# Fitting a minibinder to an archaeal transcription elongation factor

How does a small protein cover a patch of aromatic and aliphatic side chains while also satisfying the charges and exposed backbone around it? That is the problem at this site on an archaeal transcription elongation factor. Burying nonpolar surface is favorable, but polar groups that lose their water need new partners.

Target sequence: MGRRRRKVVHIPKKRLPKFFSCPRCGKETVRVEIFREESRANVGCSSCGLQEEFQLKSAQSEVDVYCMFTDRIYGSSRRASAKDGKEV

Starting binder, 94 residues: SREEVIRKATRIIRFFSLNSPENIREMAEKTARELGYSSPEEAARRYGGEAEEVARLVRELPDPEEAAREVVRRAGSAREVIGRLAAYGYMLLQ

Modelled complex:
């Protein structure tokens, strides 16, 4: 019987990467990176290259940042058309 | 305000439509906790029938914003909107 030794942790135990669906290409390749000390985050899709940067407020989670990302992507594609169609 | 509630509901519905069950569970749990429910399961106990209605609206309407506006119209309060959405998220995990 093989005895499994406990995992040697030489590599810092990062959170397992959490991937979200890309609002543009549909692939589950969006990653959120949070830089707490800089109060910012990067969100990017490794499949289609969509990438955004955000200024963070207090305790925003990866899910919160992802939602900011989808709001921006949906807003820019829809709002650009509607905005130009209004009175000036 | 009503538009803020609609925007929040749109985010939640869109999230549920875009993401896998593991991510849906995390959002549903976050949503339930935000309103003081102990779990999405508790919300589903209170809003089970309404969760089925949310599912129908999401399926039948053209996009998450349209569905969100209708959920907000039917619920009557921000608390009920979020409770219904938490229950809907739990239903999707079934």
């Amino acid at each position: 019987m093989g005895r499994r030794r406990r995992k040697v942790v030489h590599i810092p135990k990062k959170r397992l990467p959490k991937f979200f669906s890309c609002p543009r290409c549909g692939k589950e390749t969006v990653r959120v990176e949070i830089f707490r000390e800089e109060s910012r985050a990067n969100v990017g899709c490794s499949s289609c290259g969509l990438q955004e940067e955000f200024q963070l407020k207090s305790a925003q989670s990866e899910v919160d940042v992802y939602c900011m990302f989808t709001d921006r992507i949906y807003g820019s594609s829809r709002r650009a058309s509607a905005k130009d169609g209004k009175e000036v | 305000s009503r538009e803020e509630v609609i925007r929040k509901a749109t985010r939640i519905i869109r999230f549920f439509s875009l993401n896998s069950p593991e991510n849906i569970r995390e959002m549903a749990e976050k949503t339930a906790r935000e309103l003081g429910y102990s779990s999405p399961e508790e919300a589903a106990r209170r809003y089970g029938g309404e969760a089925e209605e949310v599912a129908r609206l999401v399926r039948e309407l053209p996009d998450p914003e349209e569905a969100a506006r209708e959920v907000v119209r039917r619920a009557g309060s921000a608390r009920e909107v979020i409770g219904r959405l938490a229950a809907y998220g739990y239903m999707l995990l079934q």

Every effect described here rests on how a structure prediction model rates the interface, so structures and outcomes alike are computed, not measured. Each step makes substitutions in the working design, the best binder so far, and is compared with it.

## 1. K30R

Q: Binder K30, in helix 2, forms a salt bridge with target D64. What does K30R do?

A: Predicted binding is about the same, so lysine stays. Arginine keeps the bridge and hydrogen-bonds to target S61, but binder M27 loses contact with target V63, perhaps offsetting the gain.

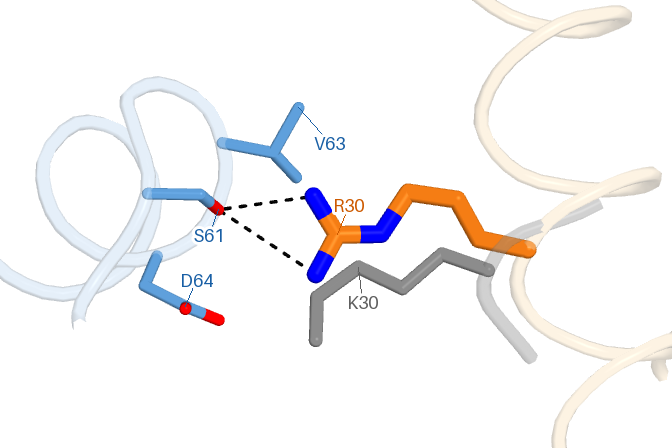
K30R near target S61, V63 and D64, with the old side chain gray, the new one orange and target residues blue. Each close-up shows one of several predicted models, with close polar atoms joined by dashes; the text follows the consensus of the predictions, so the two can differ.

## 2. L18Y

Q: Binder L18, in helix 1, hydrogen-bonds through its backbone to target S21. Does L18Y matter?

A: It leaves predicted binding essentially unchanged and is not kept. Tyrosine preserves the backbone bond, and its ring adds no steady contact.

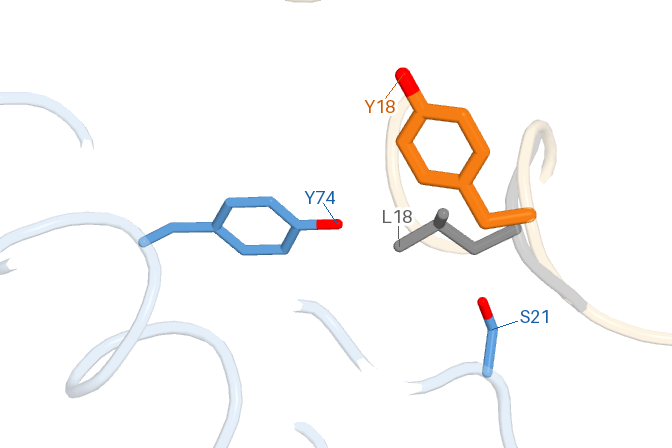
L18Y near target S21 and Y74, with the old binder laid onto the new pose.

## 3. N19M

Q: Binder loop residue N19 hydrogen-bonds to the target's S21 backbone and to Y66, against which it also rests. What about N19M?

A: Predicted binding is far weaker, with no reliable placement of the binder. Methionine cannot reproduce the amide's hydrogen bonds, a likely cause.

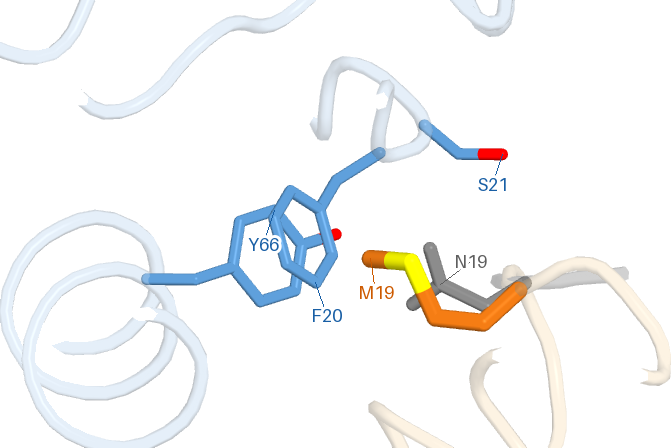
N19M overlaid on the earlier pose, near target F20, S21 and Y66.

## 4. R11E

Q: Binder R11, in helix 1, lies against target C67 and D71 and pairs with the latter's charge. What follows from R11E?

A: Much weaker predicted binding follows, and the pose is uncertain. Glutamate probably repels target D71.

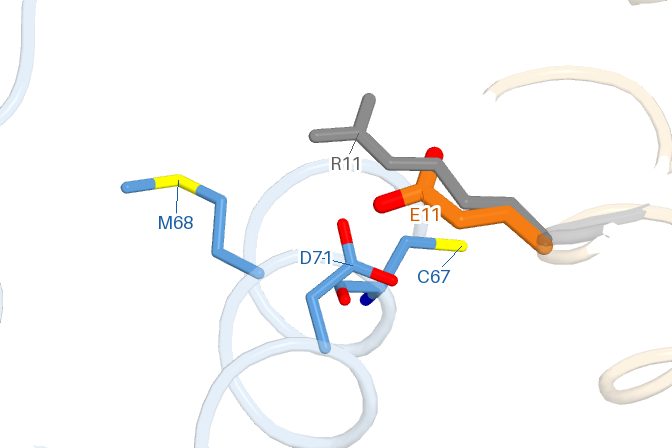
R11E overlaid on the earlier pose, near target C67, M68 and D71.

## 5. R14P

Q: Binder R14, also in helix 1, leans on target Y74. How does R14P fare?

A: Binding is predicted to be far weaker, and no clear arrangement emerges. Proline lacks arginine's reach and may distort the helix.

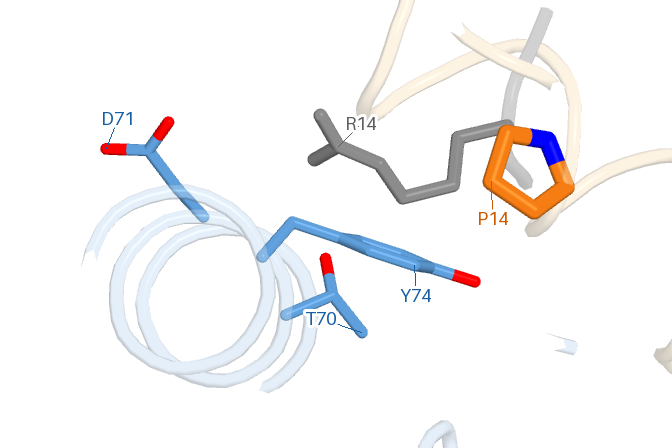
R14P with target T70, D71 and Y74.

## 6. N23Q/K30D

Q: Binder N23, in helix 2, hydrogen-bonds to the target's F19 backbone and touches its F20, while binder K30 pairs with target D64. What does N23Q/K30D bring?

A: Predicted binding weakens, and the new contacts are unresolved. Aspartate may repel target D64, or the longer amide may fit poorly; this step cannot separate the two.

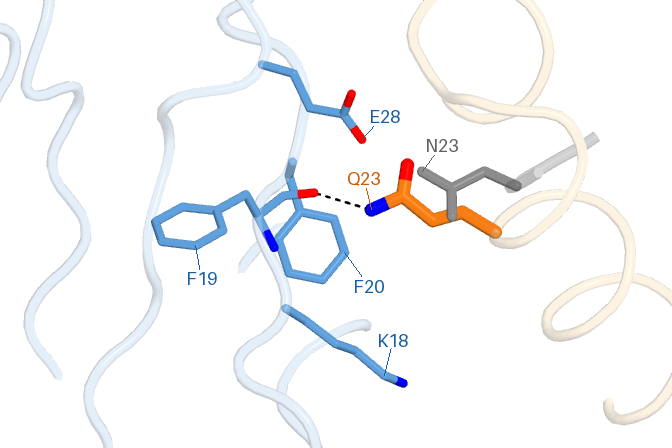
N23Q with target K18, F19, F20 and E28.

## 7. S20A

Q: Binder loop residue S20 hydrogen-bonds to target E28. What happens when S20A removes its hydroxyl?

A: Predicted binding is stronger, and S20A enters the working design. Alanine only grazes target E28. Perhaps the hydrogen bond did not repay the cost of displacing water, though the contacts alone do not explain the gain.

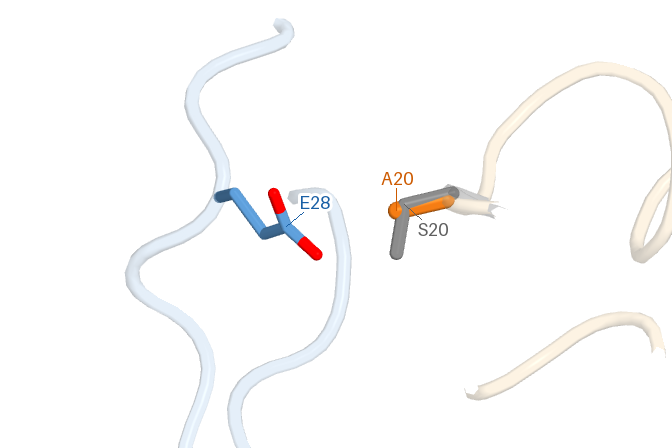
S20A beside target E28.

## 8. R14K/F15H

Q: Binder R14 meets target Y74, and binder F15 nestles among target F20, V63 and Y66. How does R14K/F15H compare?

A: The pair makes predicted binding much weaker, without a dependable pose. Polar histidine plausibly suits that hydrophobic patch poorly, but lysine may also contribute.

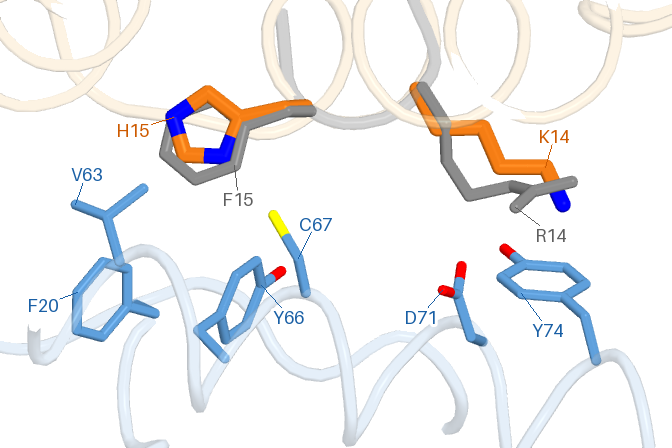
R14K/F15H overlaid on the earlier pose, near target F20, V63, Y66 and Y74.

## 9. N19G

Q: Binder N19 still links the target's S21 backbone and Y66. What is the effect of N19G?

A: Predicted binding becomes far weaker, and the binder's position is unclear. As with methionine, the missing amide is the likely reason; glycine may also loosen the loop.

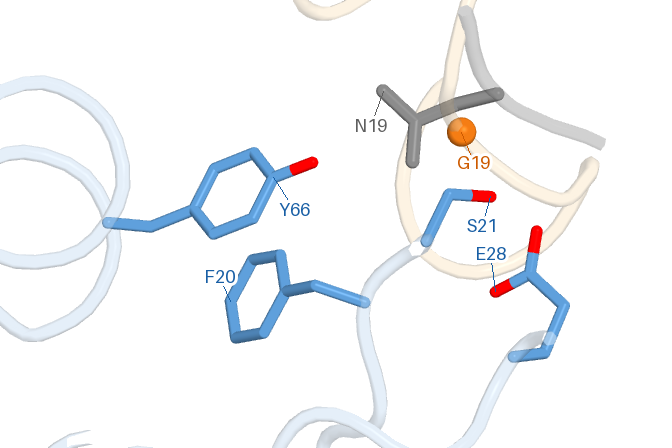
N19G with target F20, S21, E28 and Y66.

## 10. R11Q

Q: Binder R11 touches target C67 and forms a salt bridge with target D71. Where does R11Q lead?

A: It gives stronger predicted binding and joins S20A in the working design. Glutamine rests against both residues and hydrogen-bonds to D71, which now forms a salt bridge with binder R14. A neutral amide apparently satisfies this acid while leaving room for the neighboring arginine.

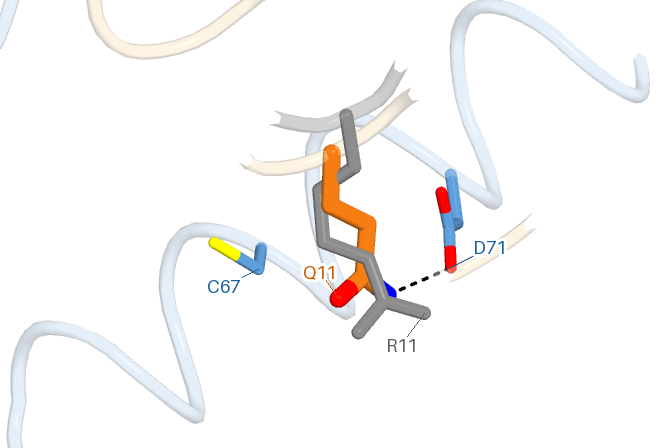
R11Q with target C67 and D71.

## 11. E26D

Q: Binder E26, in helix 2, contacts target K18 and V63 and pairs with the lysine's charge. Does E26D make a difference?

A: Predicted binding is weaker. Aspartate keeps the salt bridge but loses the packing against both residues, suggesting that length matters alongside charge.

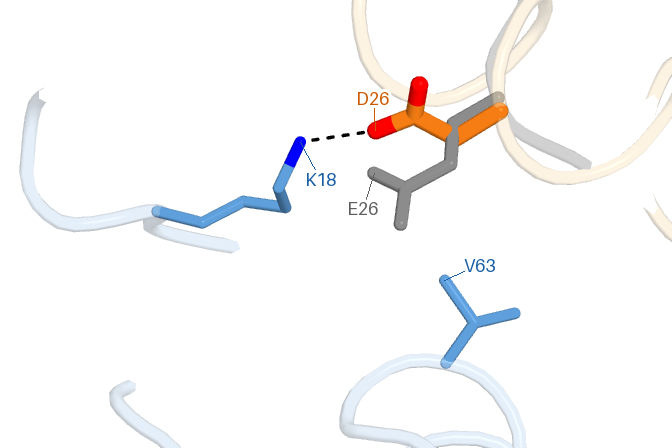
E26D with target K18 and V63.

## 12. R7M/N19Y

Q: Binder R7, in helix 1, just brushes target D71, while binder N19 bonds to target S21 and Y66. What comes of R7M/N19Y?

A: Far weaker binding is predicted, with no settled pose. The earlier substitutions at binder position 19 point toward the lost amide, although R7M is not tested alone.

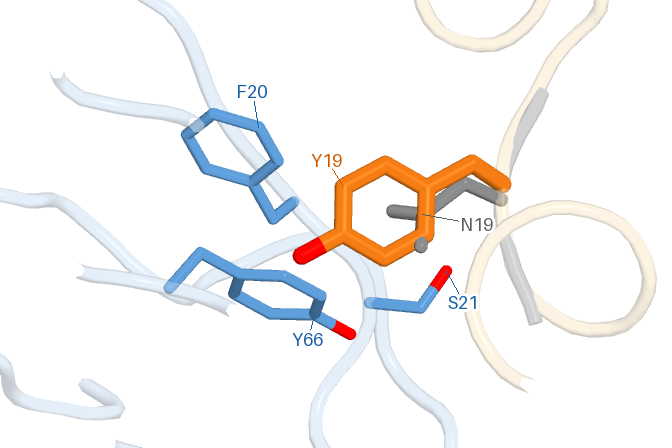
N19Y overlaid on the earlier pose, near target F20, S21 and Y66.

## 13. R14K/L18Y

Q: Binder R14 now engages target D71 and Y74, and binder L18 has its backbone bond to target S21. What about R14K/L18Y?

A: Predicted binding is much weaker, and the contacts cannot be trusted. L18Y alone was neutral in an earlier design, so suspicion falls on lysine, which lacks arginine's flat guanidinium group. A joint effect remains possible.

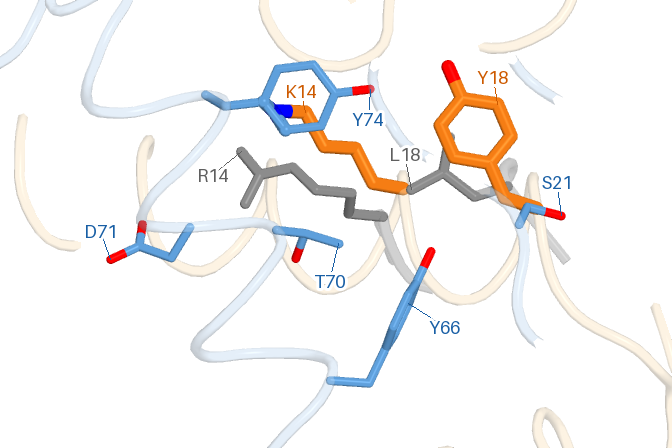
R14K/L18Y with target S21, Y66, D71 and Y74.

## 14. N23F

Q: Binder N23 sits against the target's K18 and F20 and bonds to its F19 backbone. How does N23F do?

A: It leaves predicted binding far weaker and the pose in doubt. The rigid ring may be too bulky beside this target loop.

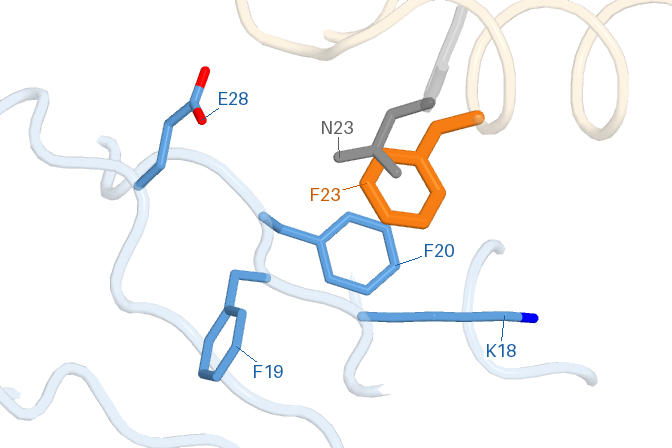
N23F with target K18, F19, F20 and E28.

## 15. N23L/I82L

Q: Binder N23 has those same contacts, while binder I82, in helix 5, has no lasting contact with the target. What does N23L/I82L do?

A: Predicted binding strengthens, and the working design takes both substitutions. Binder L23 lies against target F20 without the hydrogen bond, and L82 still makes no steady contact. Leucine may supply a hydrophobic surface of suitable size, but an indirect effect of I82L cannot be excluded.

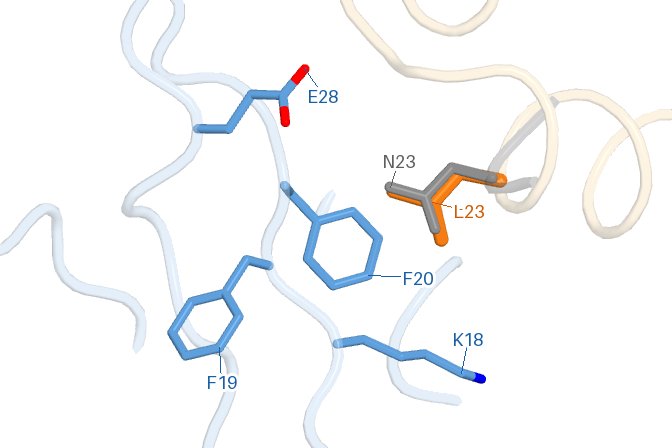
N23L with target K18, F19, F20 and E28.

## 16. Q11I

Q: Binder Q11 touches target C67 and D71, hydrogen-bonding to the latter. What happens with Q11I?

A: The result is much weaker predicted binding, with no convincing placement. Isoleucine offers target D71 no polar partner, and its branched shape may fit badly.

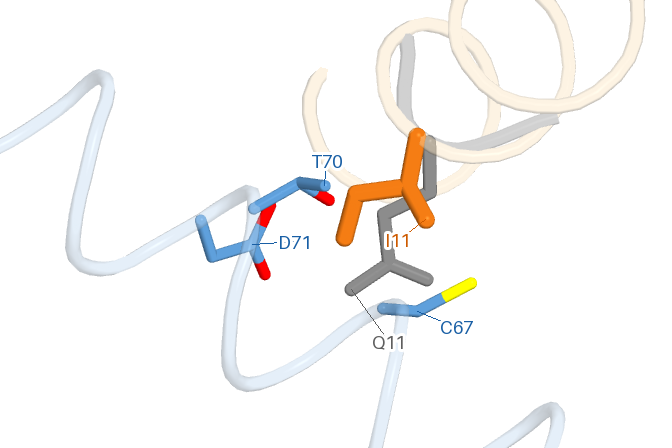
Q11I overlaid on the earlier pose, near target C67, T70 and D71.

## 17. L18M

Q: Binder L18 still meets target S21 through its backbone. Does L18M change anything?

A: Predicted binding is far weaker. Yet methionine keeps the backbone bond and adds packing against target S21, so the contacts leave this loss unexplained.

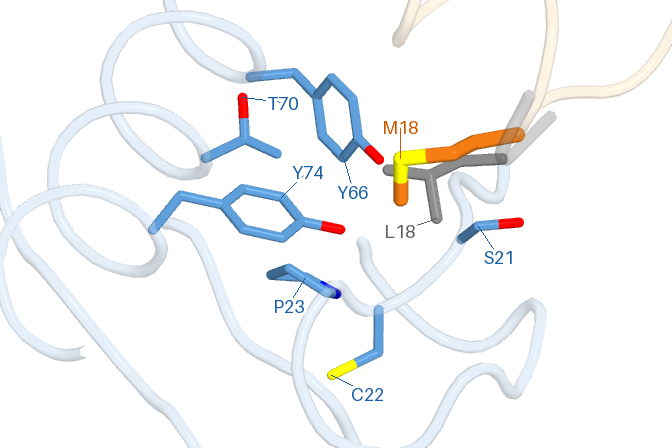
L18M with target S21, C22, P23, Y66, T70 and Y74.

## 18. L18T

Q: Starting from the same leucine and its bond to target S21, how does L18T fare?

A: Binding is predicted to be weaker. Threonine loses the backbone bond and scarcely reaches target S21 and E28. Binder Q11 also trades its contacts with target D71 for a hydrogen bond to the target's C67 backbone, suggesting that helix 1 shifts.

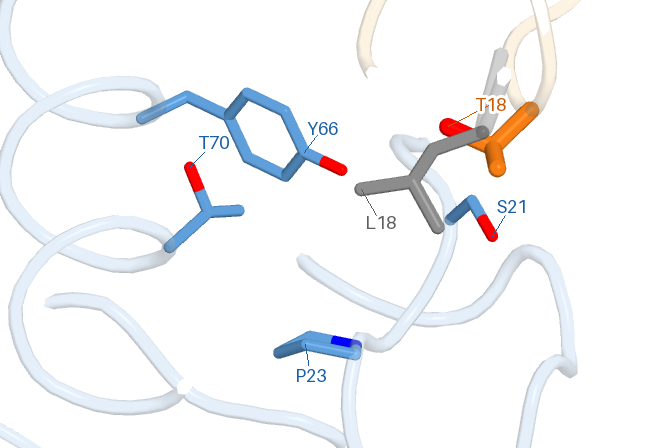
L18T with target S21, P23, Y66 and T70.

## 19. R14W

Q: In the working design, binder R14 now rests only on target Y74. What does R14W bring?

A: Predicted binding turns much weaker, and no reliable pose is found. Tryptophan may be too broad and rigid for a space that suits arginine.

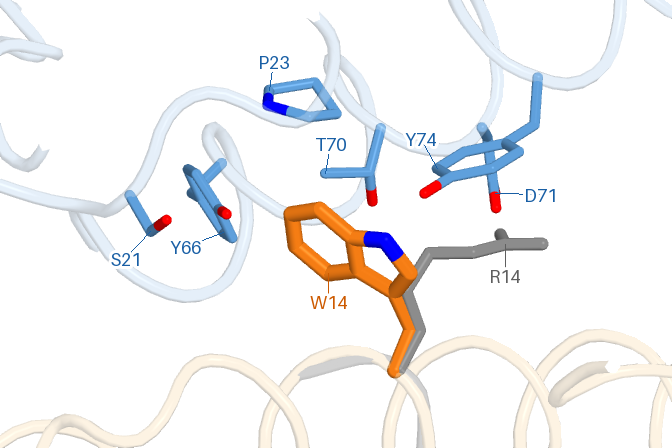
R14W overlaid on the earlier pose, near target Y66, T70, D71 and Y74.

## The resulting design

The best design comes from step 15 and carries R11Q/S20A/N23L/I82L. Its predicted binding is far stronger than the starting binder's, and its interface is modelled with confidence.

Final sequence: SREEVIRKATQIIRFFSLNAPELIREMAEKTARELGYSSPEEAARRYGGEAEEVARLVRELPDPEEAAREVVRRAGSAREVLGRLAAYGYMLLQ

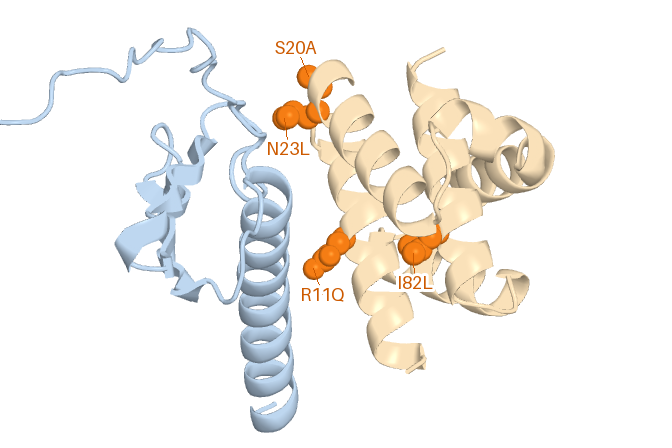
The final complex, with the target pale blue, the binder pale orange and side chains that differ from the start as orange spheres.

## What this target wants

The predictions favor a hydrophobic center, with binder F15, L23 and M27 together covering target F20, V63 and Y66. Beside it, they favor asparagine at binder position 19 to meet the target's S21 backbone, leucine at 18 and alanine at 20. Binder position 11 does best with glutamine facing target D71, and position 14 with arginine against target Y74.

Salt bridges complete the modelled interface: binder E26 with target K18, binder K30 with target D64, and binder E65, never varied, with target R78. Glutamate outperforms aspartate at 26, while arginine matches lysine at 30.

On the binder, the predictions disfavor replacing N19, or placing glutamate or isoleucine at 11, proline or tryptophan at 14, methionine or threonine at 18, or phenylalanine at 23. R14K, F15H, N23Q and K30D also warrant caution, though each appears only in a pair.